Biochemist: The target is a bacterial CoA-binding protein: MNPTEYGLIAVVGVSDNASKYGYKIFRDLLKAGYPVKGVNPKGGFVLGNRLYPSLDEIEKRPDLVITVIPPDATVAVIEQCNKLGIKTVWMQPGSESPAALKKAKLYGIKTVTACFMVQKGVW

The starting design is an 89-residue minibinder: GREYSEEEIREADRVYEELEEIAEKNEGDPAKILKEFLKKLSKYSDEFVEYLLRYYGHDLFHPIIIYLKPSESISFYEKFLEEVRKARQ

Predicted complex (target, then binder):
Amino acid sequence: MNPTEYGLIAVVGVSDNASKYGYKIFRDLLKAGYPVKGVNPKGGFVLGNRLYPSLDEIEKRPDLVITVIPPDATVAVIEQCNKLGIKTVWMQPGSESPAALKKAKLYGIKTVTACFMVQKGVW
Amino acid sequence: GREYSEEEIREADRVYEELEEIAEKNEGDPAKILKEFLKKLSKYSDEFVEYLLRYYGHDLFHPIIIYLKPSESISFYEKFLEEVRKARQ
């Protein structure tokens, strides 16, 4: 089952601005049938889906986190993933940083620094 | 870090929107997007361009960098800043 292959996905950096890549990634994962939740500190709604202010507010723990946020913010997401026991983080290109990669390695969190959408054939 | 005035923040938002339009107009042509970004940003200070890259770069450059290797992606912004400085000449 391709849509459930990765479990519950959380996209960190979902925007209600349709021209931003956080919106486009979230939209196209939904369209492809992936179980996905969106995270934005401001909350809100996108395409009829609630955005969660933080990863820990998602009732089911995500199995995979995709970041599409500024590199400076990615370190905090790695810390949250460690706290929540999330073991895999996909950093979209431009969202990675040496500090985030170093911290993920320290915590035993598997990272991929590539476009999930391109690598999985969604785009 | 440095504090940015309300005016500097509004200018960054305006420039971001203009760059976003350039990227959408030239979707599928990353070389042209990059060329137009360099042309436009060469008119701004290094400090201003660094601000844009720090807060908007991950989104603005997505259509260019999603096809790069991870090693190229990590160093992309430093190399881009060097090219902006060269274009300012």

Where do they meet?

Structural biologist: All structures and binding outcomes here are predicted, not measured. The binder's third helix and following loop lie across target Tyr21, Val68 to Pro70, Gln92 to Gly94, and a hydrophobic patch around Val118. Helix 1 reaches target Ser19 and Lys20, and helix 4 reaches target Glu96 and Thr113.

Biochemist: Binder Pro63 rests against target Tyr21, and Ile66 against target Pro93, Cys115, Val118 and Trp123. How does p.Pro63Ala + p.Ile66Lys change binding?

Structural biologist: It erodes predicted binding, so the starting design remains the incumbent, our best so far. The variant cannot be placed reliably. Lysine's charge probably suits that hydrophobic patch poorly, though losing proline may also matter.

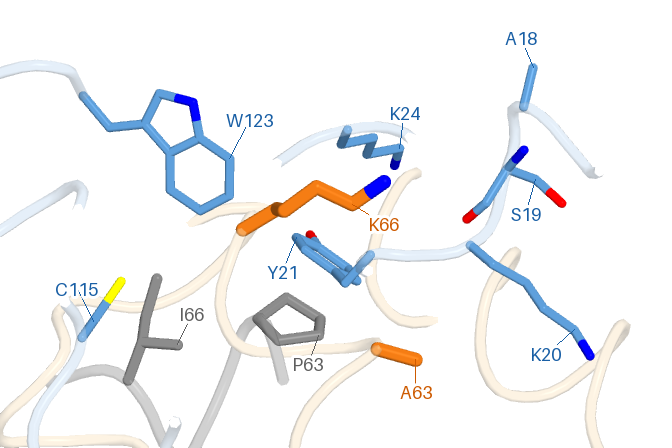
Changes p.Pro63Ala + p.Ile66Lys, overlaid on the earlier pose near target Tyr21, Cys115 and Trp123, with old side chains gray, new ones orange and target residues blue. Here and below, any dashes link polar atoms that lie close in one sampled model; the description keeps to bonds found in a majority of the models.

Biochemist: Binder Ser75, in helix 4, has no consistent contact. With p.Ser75Thr, does the binder hold on any differently?

Structural biologist: Not really; the prediction is about the same, and the incumbent stays. Threonine finds no partner either, while binder Tyr77 leaves target Gly94.

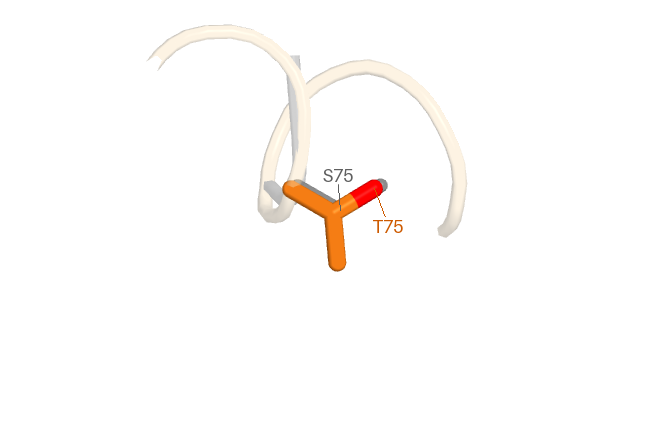
Change p.Ser75Thr, with no target residue near enough to draw.

Biochemist: Helix 3's His62 touches target Tyr21 and hydrogen-bonds to target Gln92. True or false: p.His62Gln binds less tightly.

Structural biologist: False; it is predicted to bind more tightly and becomes the incumbent. Glutamine keeps both partners and adds a hydrogen bond to target Pro93's backbone, which may outweigh helix 4's lost contacts with target Glu96 and Thr113.

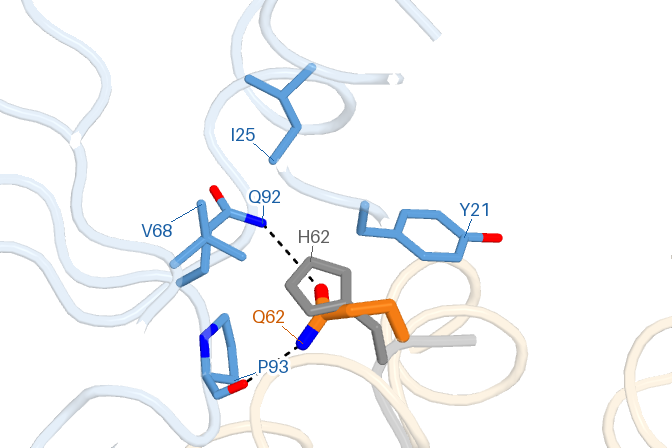
Change p.His62Gln beside target Tyr21, Gln92 and Pro93.

Biochemist: The binder loop's Ile66 now nestles against target Cys115, Val118 and Trp123. Would p.Ile66Phe leave binding unaffected?

Structural biologist: No, predicted binding drops. Of those partners, phenylalanine keeps only Val118, although binder Tyr77 gains a hydrogen bond to target Gly94's backbone. A flat ring seems to fit this patch less well than a branched chain.

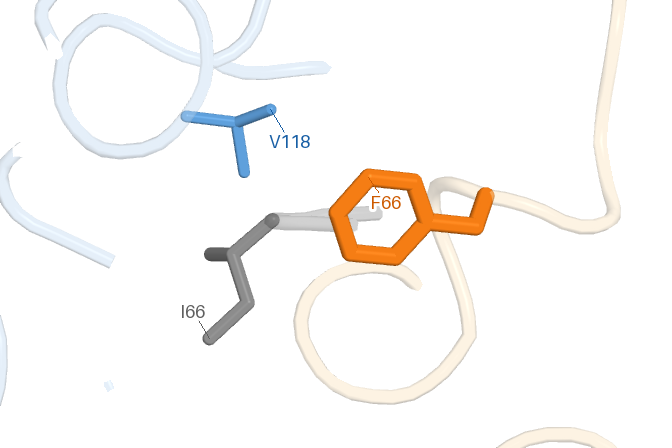
Change p.Ile66Phe beside target Val118, with the old binder overlaid on the new pose.

Biochemist: Neither loop residue Asp29 nor helix 4's Phe76 consistently reaches the target. Does p.Asp29Asn + p.Phe76Tyr improve, impair or maintain binding?

Structural biologist: It is expected to improve it, and both changes carry forward. Asn29 stays unengaged, while Tyr76 meets target Pro93 and Thr113. Binder Glu24 also gains a salt bridge to target Lys24, and binder Phe61 reaches target Pro93. Tyrosine's packing could contribute, but neither change is tested alone.

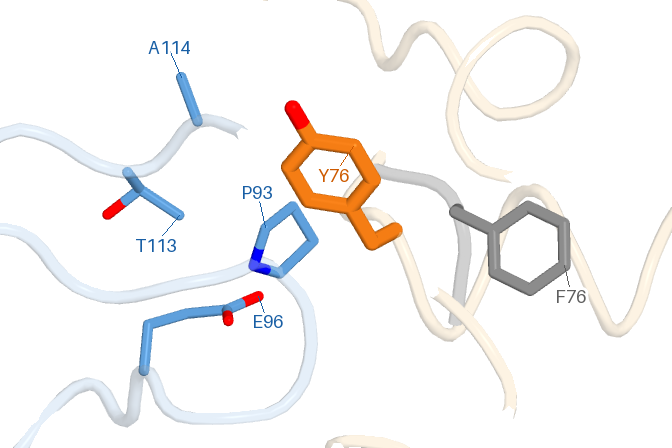
Change p.Phe76Tyr near target Pro93, Glu96 and Thr113.

Biochemist: Binder Pro63 leans on target Tyr21, and Tyr76 on target Pro93 and Thr113. Is p.Pro63Thr + p.Tyr76Asp a gain-of-binding variant?

Structural biologist: No, computed binding falls sharply. The binder shifts, Thr63 hydrogen-bonds to target Tyr21, and Asp76 only grazes target Glu96. Lost ring packing and neighboring negative charges are plausible costs, as is replacing the rigid proline.

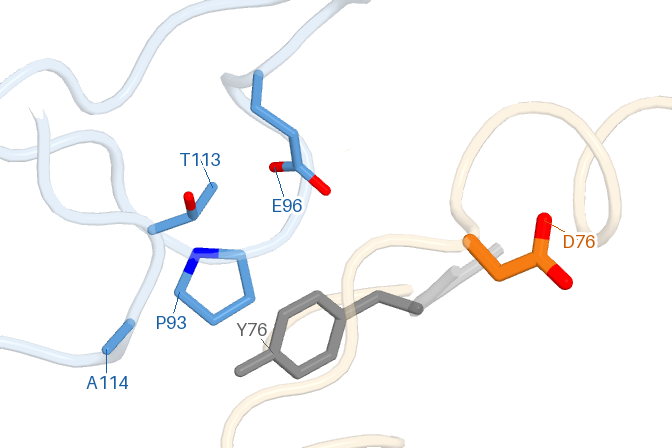
Change p.Tyr76Asp near target Pro93, Glu96 and Thr113.

Biochemist: How does p.Tyr76His alone affect binding, given tyrosine's contacts with target Pro93 and Thr113?

Structural biologist: It weakens modelled binding. Histidine keeps target Pro93 and hydrogen-bonds to target Glu96, but loses Thr113. The new bond apparently cannot replace the larger ring's packing.

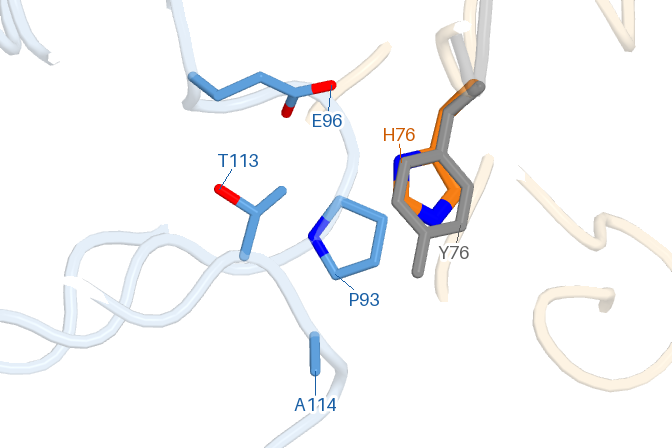
Change p.Tyr76His near target Pro93, Glu96 and Thr113.

Biochemist: Binder Gln62 hydrogen-bonds to target Gln92 and Pro93, while Tyr76 covers target Pro93 and Thr113. Does swapping in p.Gln62Leu + p.Tyr76Leu alter the hold?

Structural biologist: Yes, the predicted hold is far weaker, and no dependable pose emerges. Leucine offers neither glutamine's side-chain hydrogen bonds nor tyrosine's ring; either loss could be responsible.

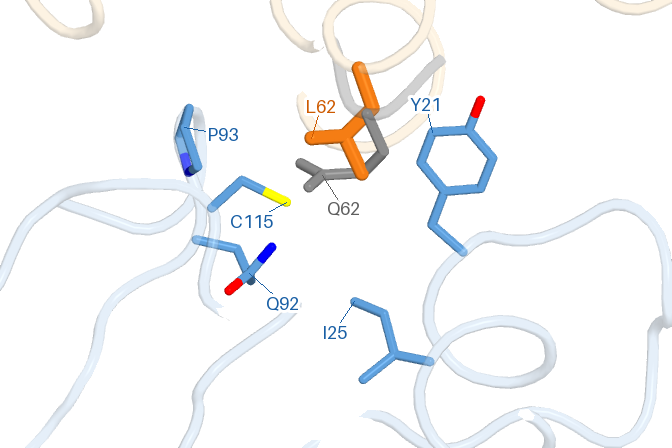
Change p.Gln62Leu near target Tyr21, Gln92 and Pro93.

Biochemist: Binder loop residue Glu27 forms a salt bridge with target Lys24, and helix 3's Gly57 skims target Pro93 and Gly94. True or false: p.Glu27Asp + p.Gly57Ala binds less tightly.

Structural biologist: True, much less tightly in the prediction. Asp27 loses the bridge, probably because it is shorter. Ala57 still only skims the same residues, and binder His58 picks up target Ser95. The added methyl might crowd the helix, but the contacts do not establish that.

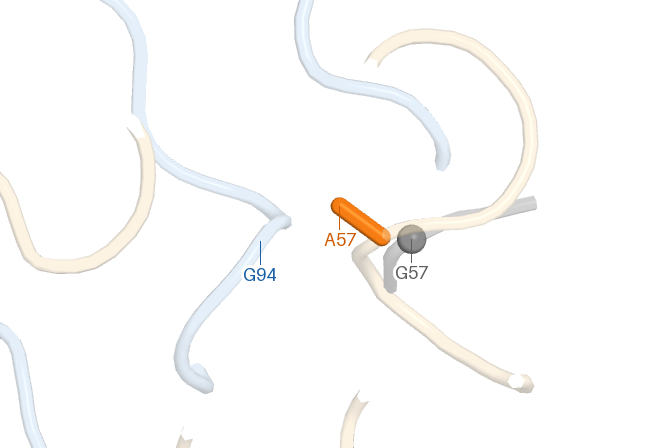
Change p.Gly57Ala beside target Gly94.

Biochemist: In the binder's loop, Ile65 touches target Pro93 and Cys115. Is it true that p.Ile65Ala makes no difference?

Structural biologist: No, predicted binding rises, making this the incumbent. Alanine keeps only Pro93, and the binder repositions: its Tyr16 and Glu17 hydrogen-bond to target Ser19, which binder Glu20 and Glu24 release. The smaller side chain may let the whole interface settle better.

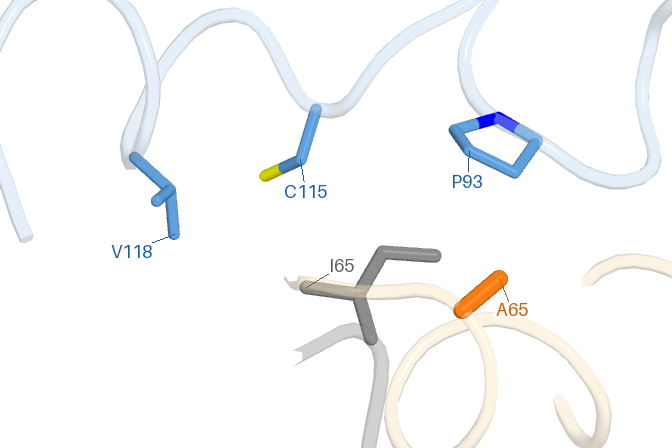
Change p.Ile65Ala near target Pro93, Cys115 and Val118.

Biochemist: In helix 4, Ser75 now meets target Pro98, while Phe80 has no regular partner. What is your estimate for p.Ser75Thr + p.Phe80Met?

Structural biologist: It is expected to impair binding severely. Thr75 meets target Glu96 instead, Met80 stays unengaged, and a shifted pose breaks those new bonds to target Ser19. Threonine's earlier neutrality came without any contact, so its new surroundings could matter, or methionine could disturb the binder's own packing.

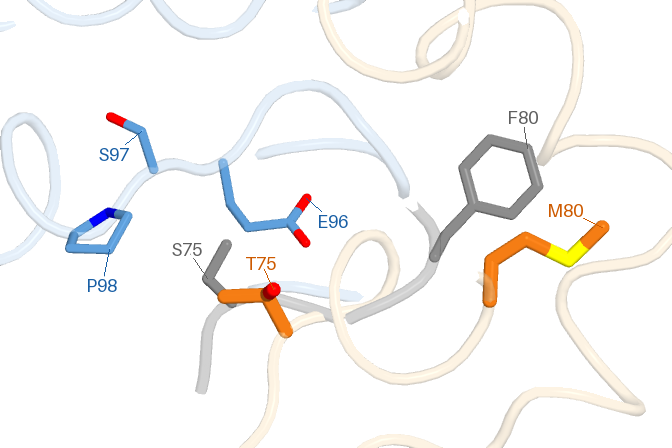
Changes p.Ser75Thr + p.Phe80Met with target Glu96, Ser97 and Pro98.

Biochemist: Helix 1's Glu24 pairs with target Lys24, and helix 3's His58 lies against target Ile69, Pro70 and Gly94. Should p.Glu24Ser + p.His58Thr count as a gain?

Structural biologist: No, it loses predicted binding. Ser24 gives up the salt bridge. Thr58 hydrogen-bonds to the backbone of target Ile69 and Gly94 but leaves target Pro70. Either loss might outweigh the added bonds.

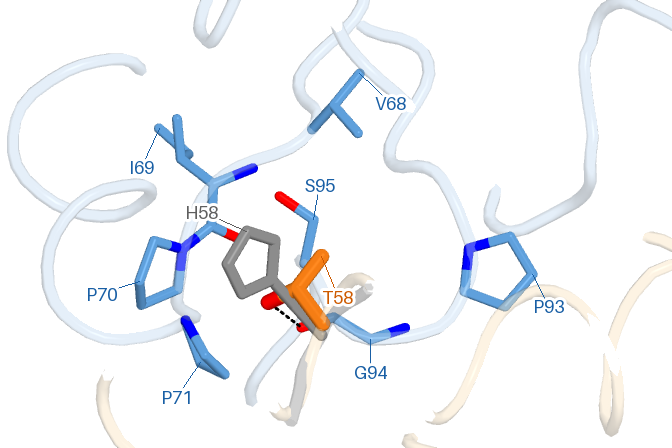
Change p.His58Thr among target Val68, Ile69, Pro70 and Gly94.

Biochemist: Binder Glu24 still pairs with target Lys24, and Gln62 engages target Tyr21, Gln92 and Pro93. Briefly, what does p.Glu24Met + p.Gln62His do?

Structural biologist: It boosts computed binding and becomes the incumbent. Met24 merely brushes target Lys24, while His62 fits against target Tyr21, Gln92, Pro93 and Cys115. Binder Leu68 gains a backbone hydrogen bond to target Gln119. Histidine, earlier outdone by glutamine, may suit the repositioned binder, though methionine's share is unresolved.

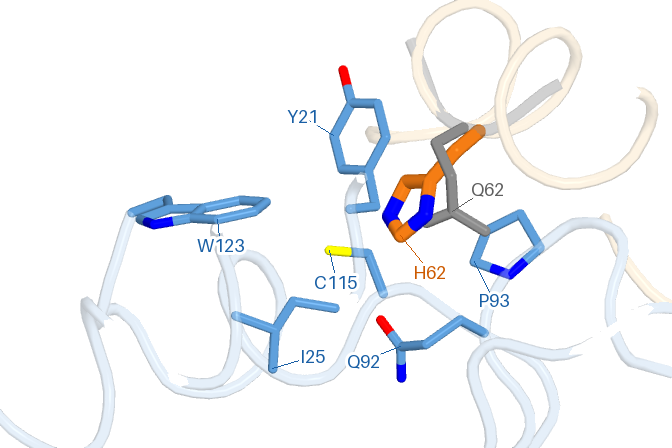
Change p.Gln62His among target Tyr21, Gln92, Pro93 and Cys115.

Biochemist: Helix 1's Glu20 touches target Ser19 and pairs with target Lys24; binder Leu68 has that loop bond to target Gln119. Does p.Glu20Ala + p.Leu68Phe hold on differently?

Structural biologist: Yes, its predicted hold is much poorer. Neither new residue keeps a stable contact, and the pose moves, pulling binder Tyr16 off target Ser19. Alanine cannot form the salt bridge, and phenylalanine may displace the loop.

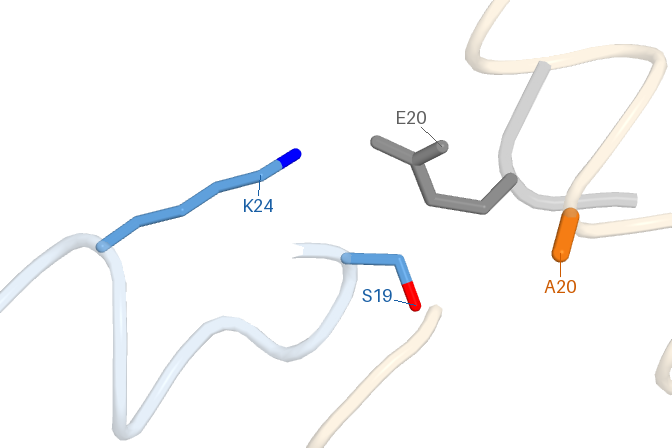
Change p.Glu20Ala near target Ser19 and Lys24.

Biochemist: Binder His62 sits among target Tyr21, Gln92, Pro93 and Cys115, and loop residue Lys69 grazes target Gln119. True or false: p.His62Val + p.Lys69Arg binds less tightly.

Structural biologist: True, by a large predicted margin. In an altered pose, Val62 touches target Tyr21 and Trp123, and Arg69 has no lasting partner. Short, nonpolar valine probably serves target Gln92 poorly, although arginine may contribute.

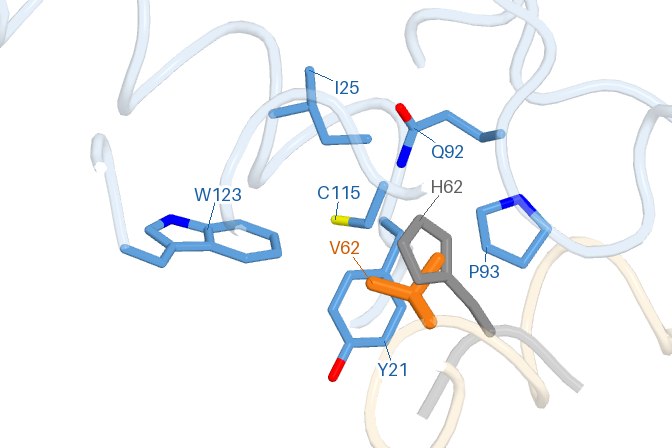
Change p.His62Val near target Tyr21, Gln92 and Trp123.

Biochemist: In helix 4, Ser73 now lacks a steady partner, and Ile74 lightly touches target Glu96, Leu101 and Thr113. Would p.Ser73Ile + p.Ile74Leu leave binding as it is?

Structural biologist: No, modelled binding drops. Ile73 reaches target Pro93, Thr113 and Ala114, and Leu74 meets target Glu96. However, binder Leu68 loses target Gln119, and binder Glu78 loses target Pro98. The new packing may push these flanking contacts apart.

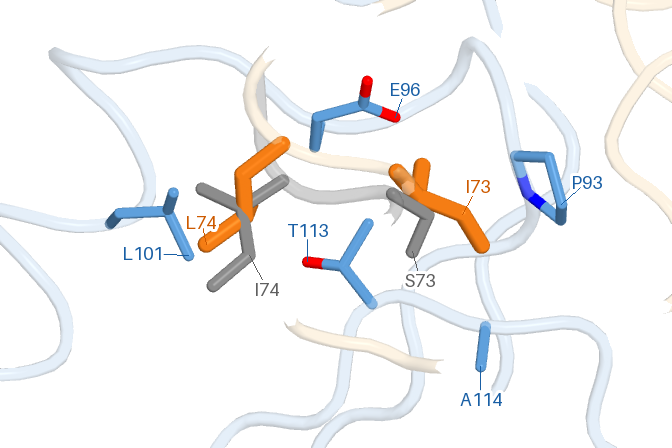
Changes p.Ser73Ile + p.Ile74Leu near target Pro93, Glu96, Thr113 and Ala114.

Biochemist: Binder His58 rests on target Ile69, Pro70 and Gly94. Would p.His58Trp improve, impair or maintain binding?

Structural biologist: It is predicted to impair it greatly. Tryptophan adds target Val68 and Gln92 and hydrogen-bonds to the target backbone, but the binder shifts: its Phe61 loses target Pro93, and its His62 loses target Cys115. The bulky ring seems to gain local contacts at the expense of overall fit.

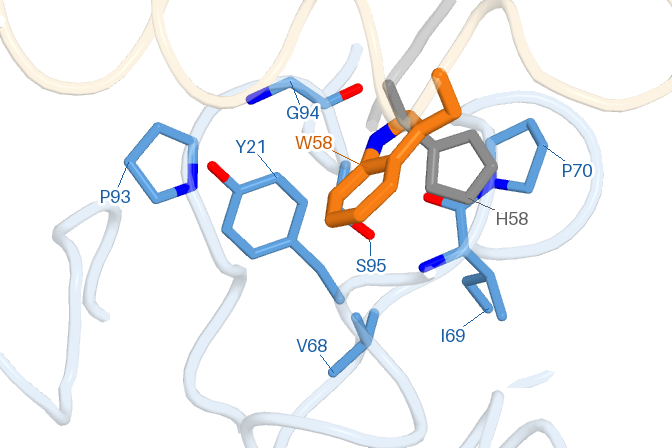
Change p.His58Trp among target Val68, Ile69, Pro70 and Gly94.

Biochemist: Which design comes out best?

Structural biologist: The one carrying p.Glu24Met + p.Asp29Asn + p.Ile65Ala + p.Phe76Tyr, with His62 restored. It is predicted to bind far better than the start: GREYSEEEIREADRVYEELEEIAMKNEGNPAKILKEFLKKLSKYSDEFVEYLLRYYGHDLFHPIAIYLKPSESISYYEKFLEEVRKARQ

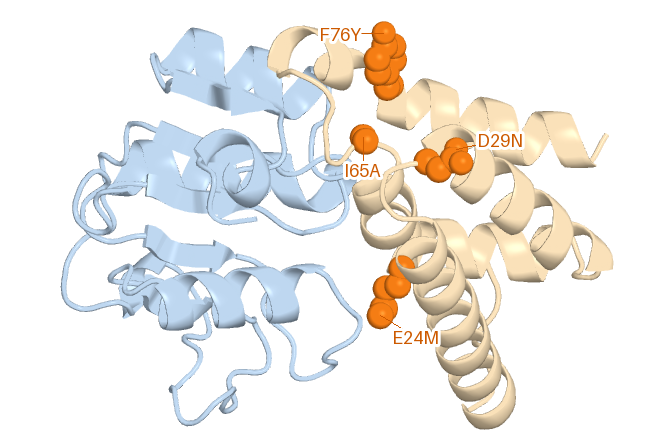
The final complex, with the target pale blue, the binder pale orange and side chains differing from the start as orange spheres.

Biochemist: So what does this target want from a binder?

Structural biologist: The predictions favor a snug third helix. That means medium-sized His58 against target Ile69, Pro70 and Gly94, acidic Asp59 pairing with target Lys20, aromatic Phe61 on target Pro93, and Pro63 on target Tyr21. Binder position 62 suits polar histidine or glutamine, depending on context. In the loop, they favor small Ala65 and branched, hydrophobic Ile66 against target Cys115, Val118 and Trp123, with binder Leu68's backbone reaching target Gln119.

On the flanks, binder Tyr16 and acidic Glu20 engage target Ser19, Lys20 and Lys24, while binder Pro70, Tyr77 and Glu78 seat helix 4. Tyrosine fares best at binder position 76, though it has no steady contact in the final pose.

The predictions argue against bulky rings at binder positions 58 and 66. Less certainly, because those changes come in pairs, they disfavor charge at 66 or 76, aliphatic residues at 62, and removing the acid at 20. Above all, they discourage adding local contacts that unseat the rest of the interface.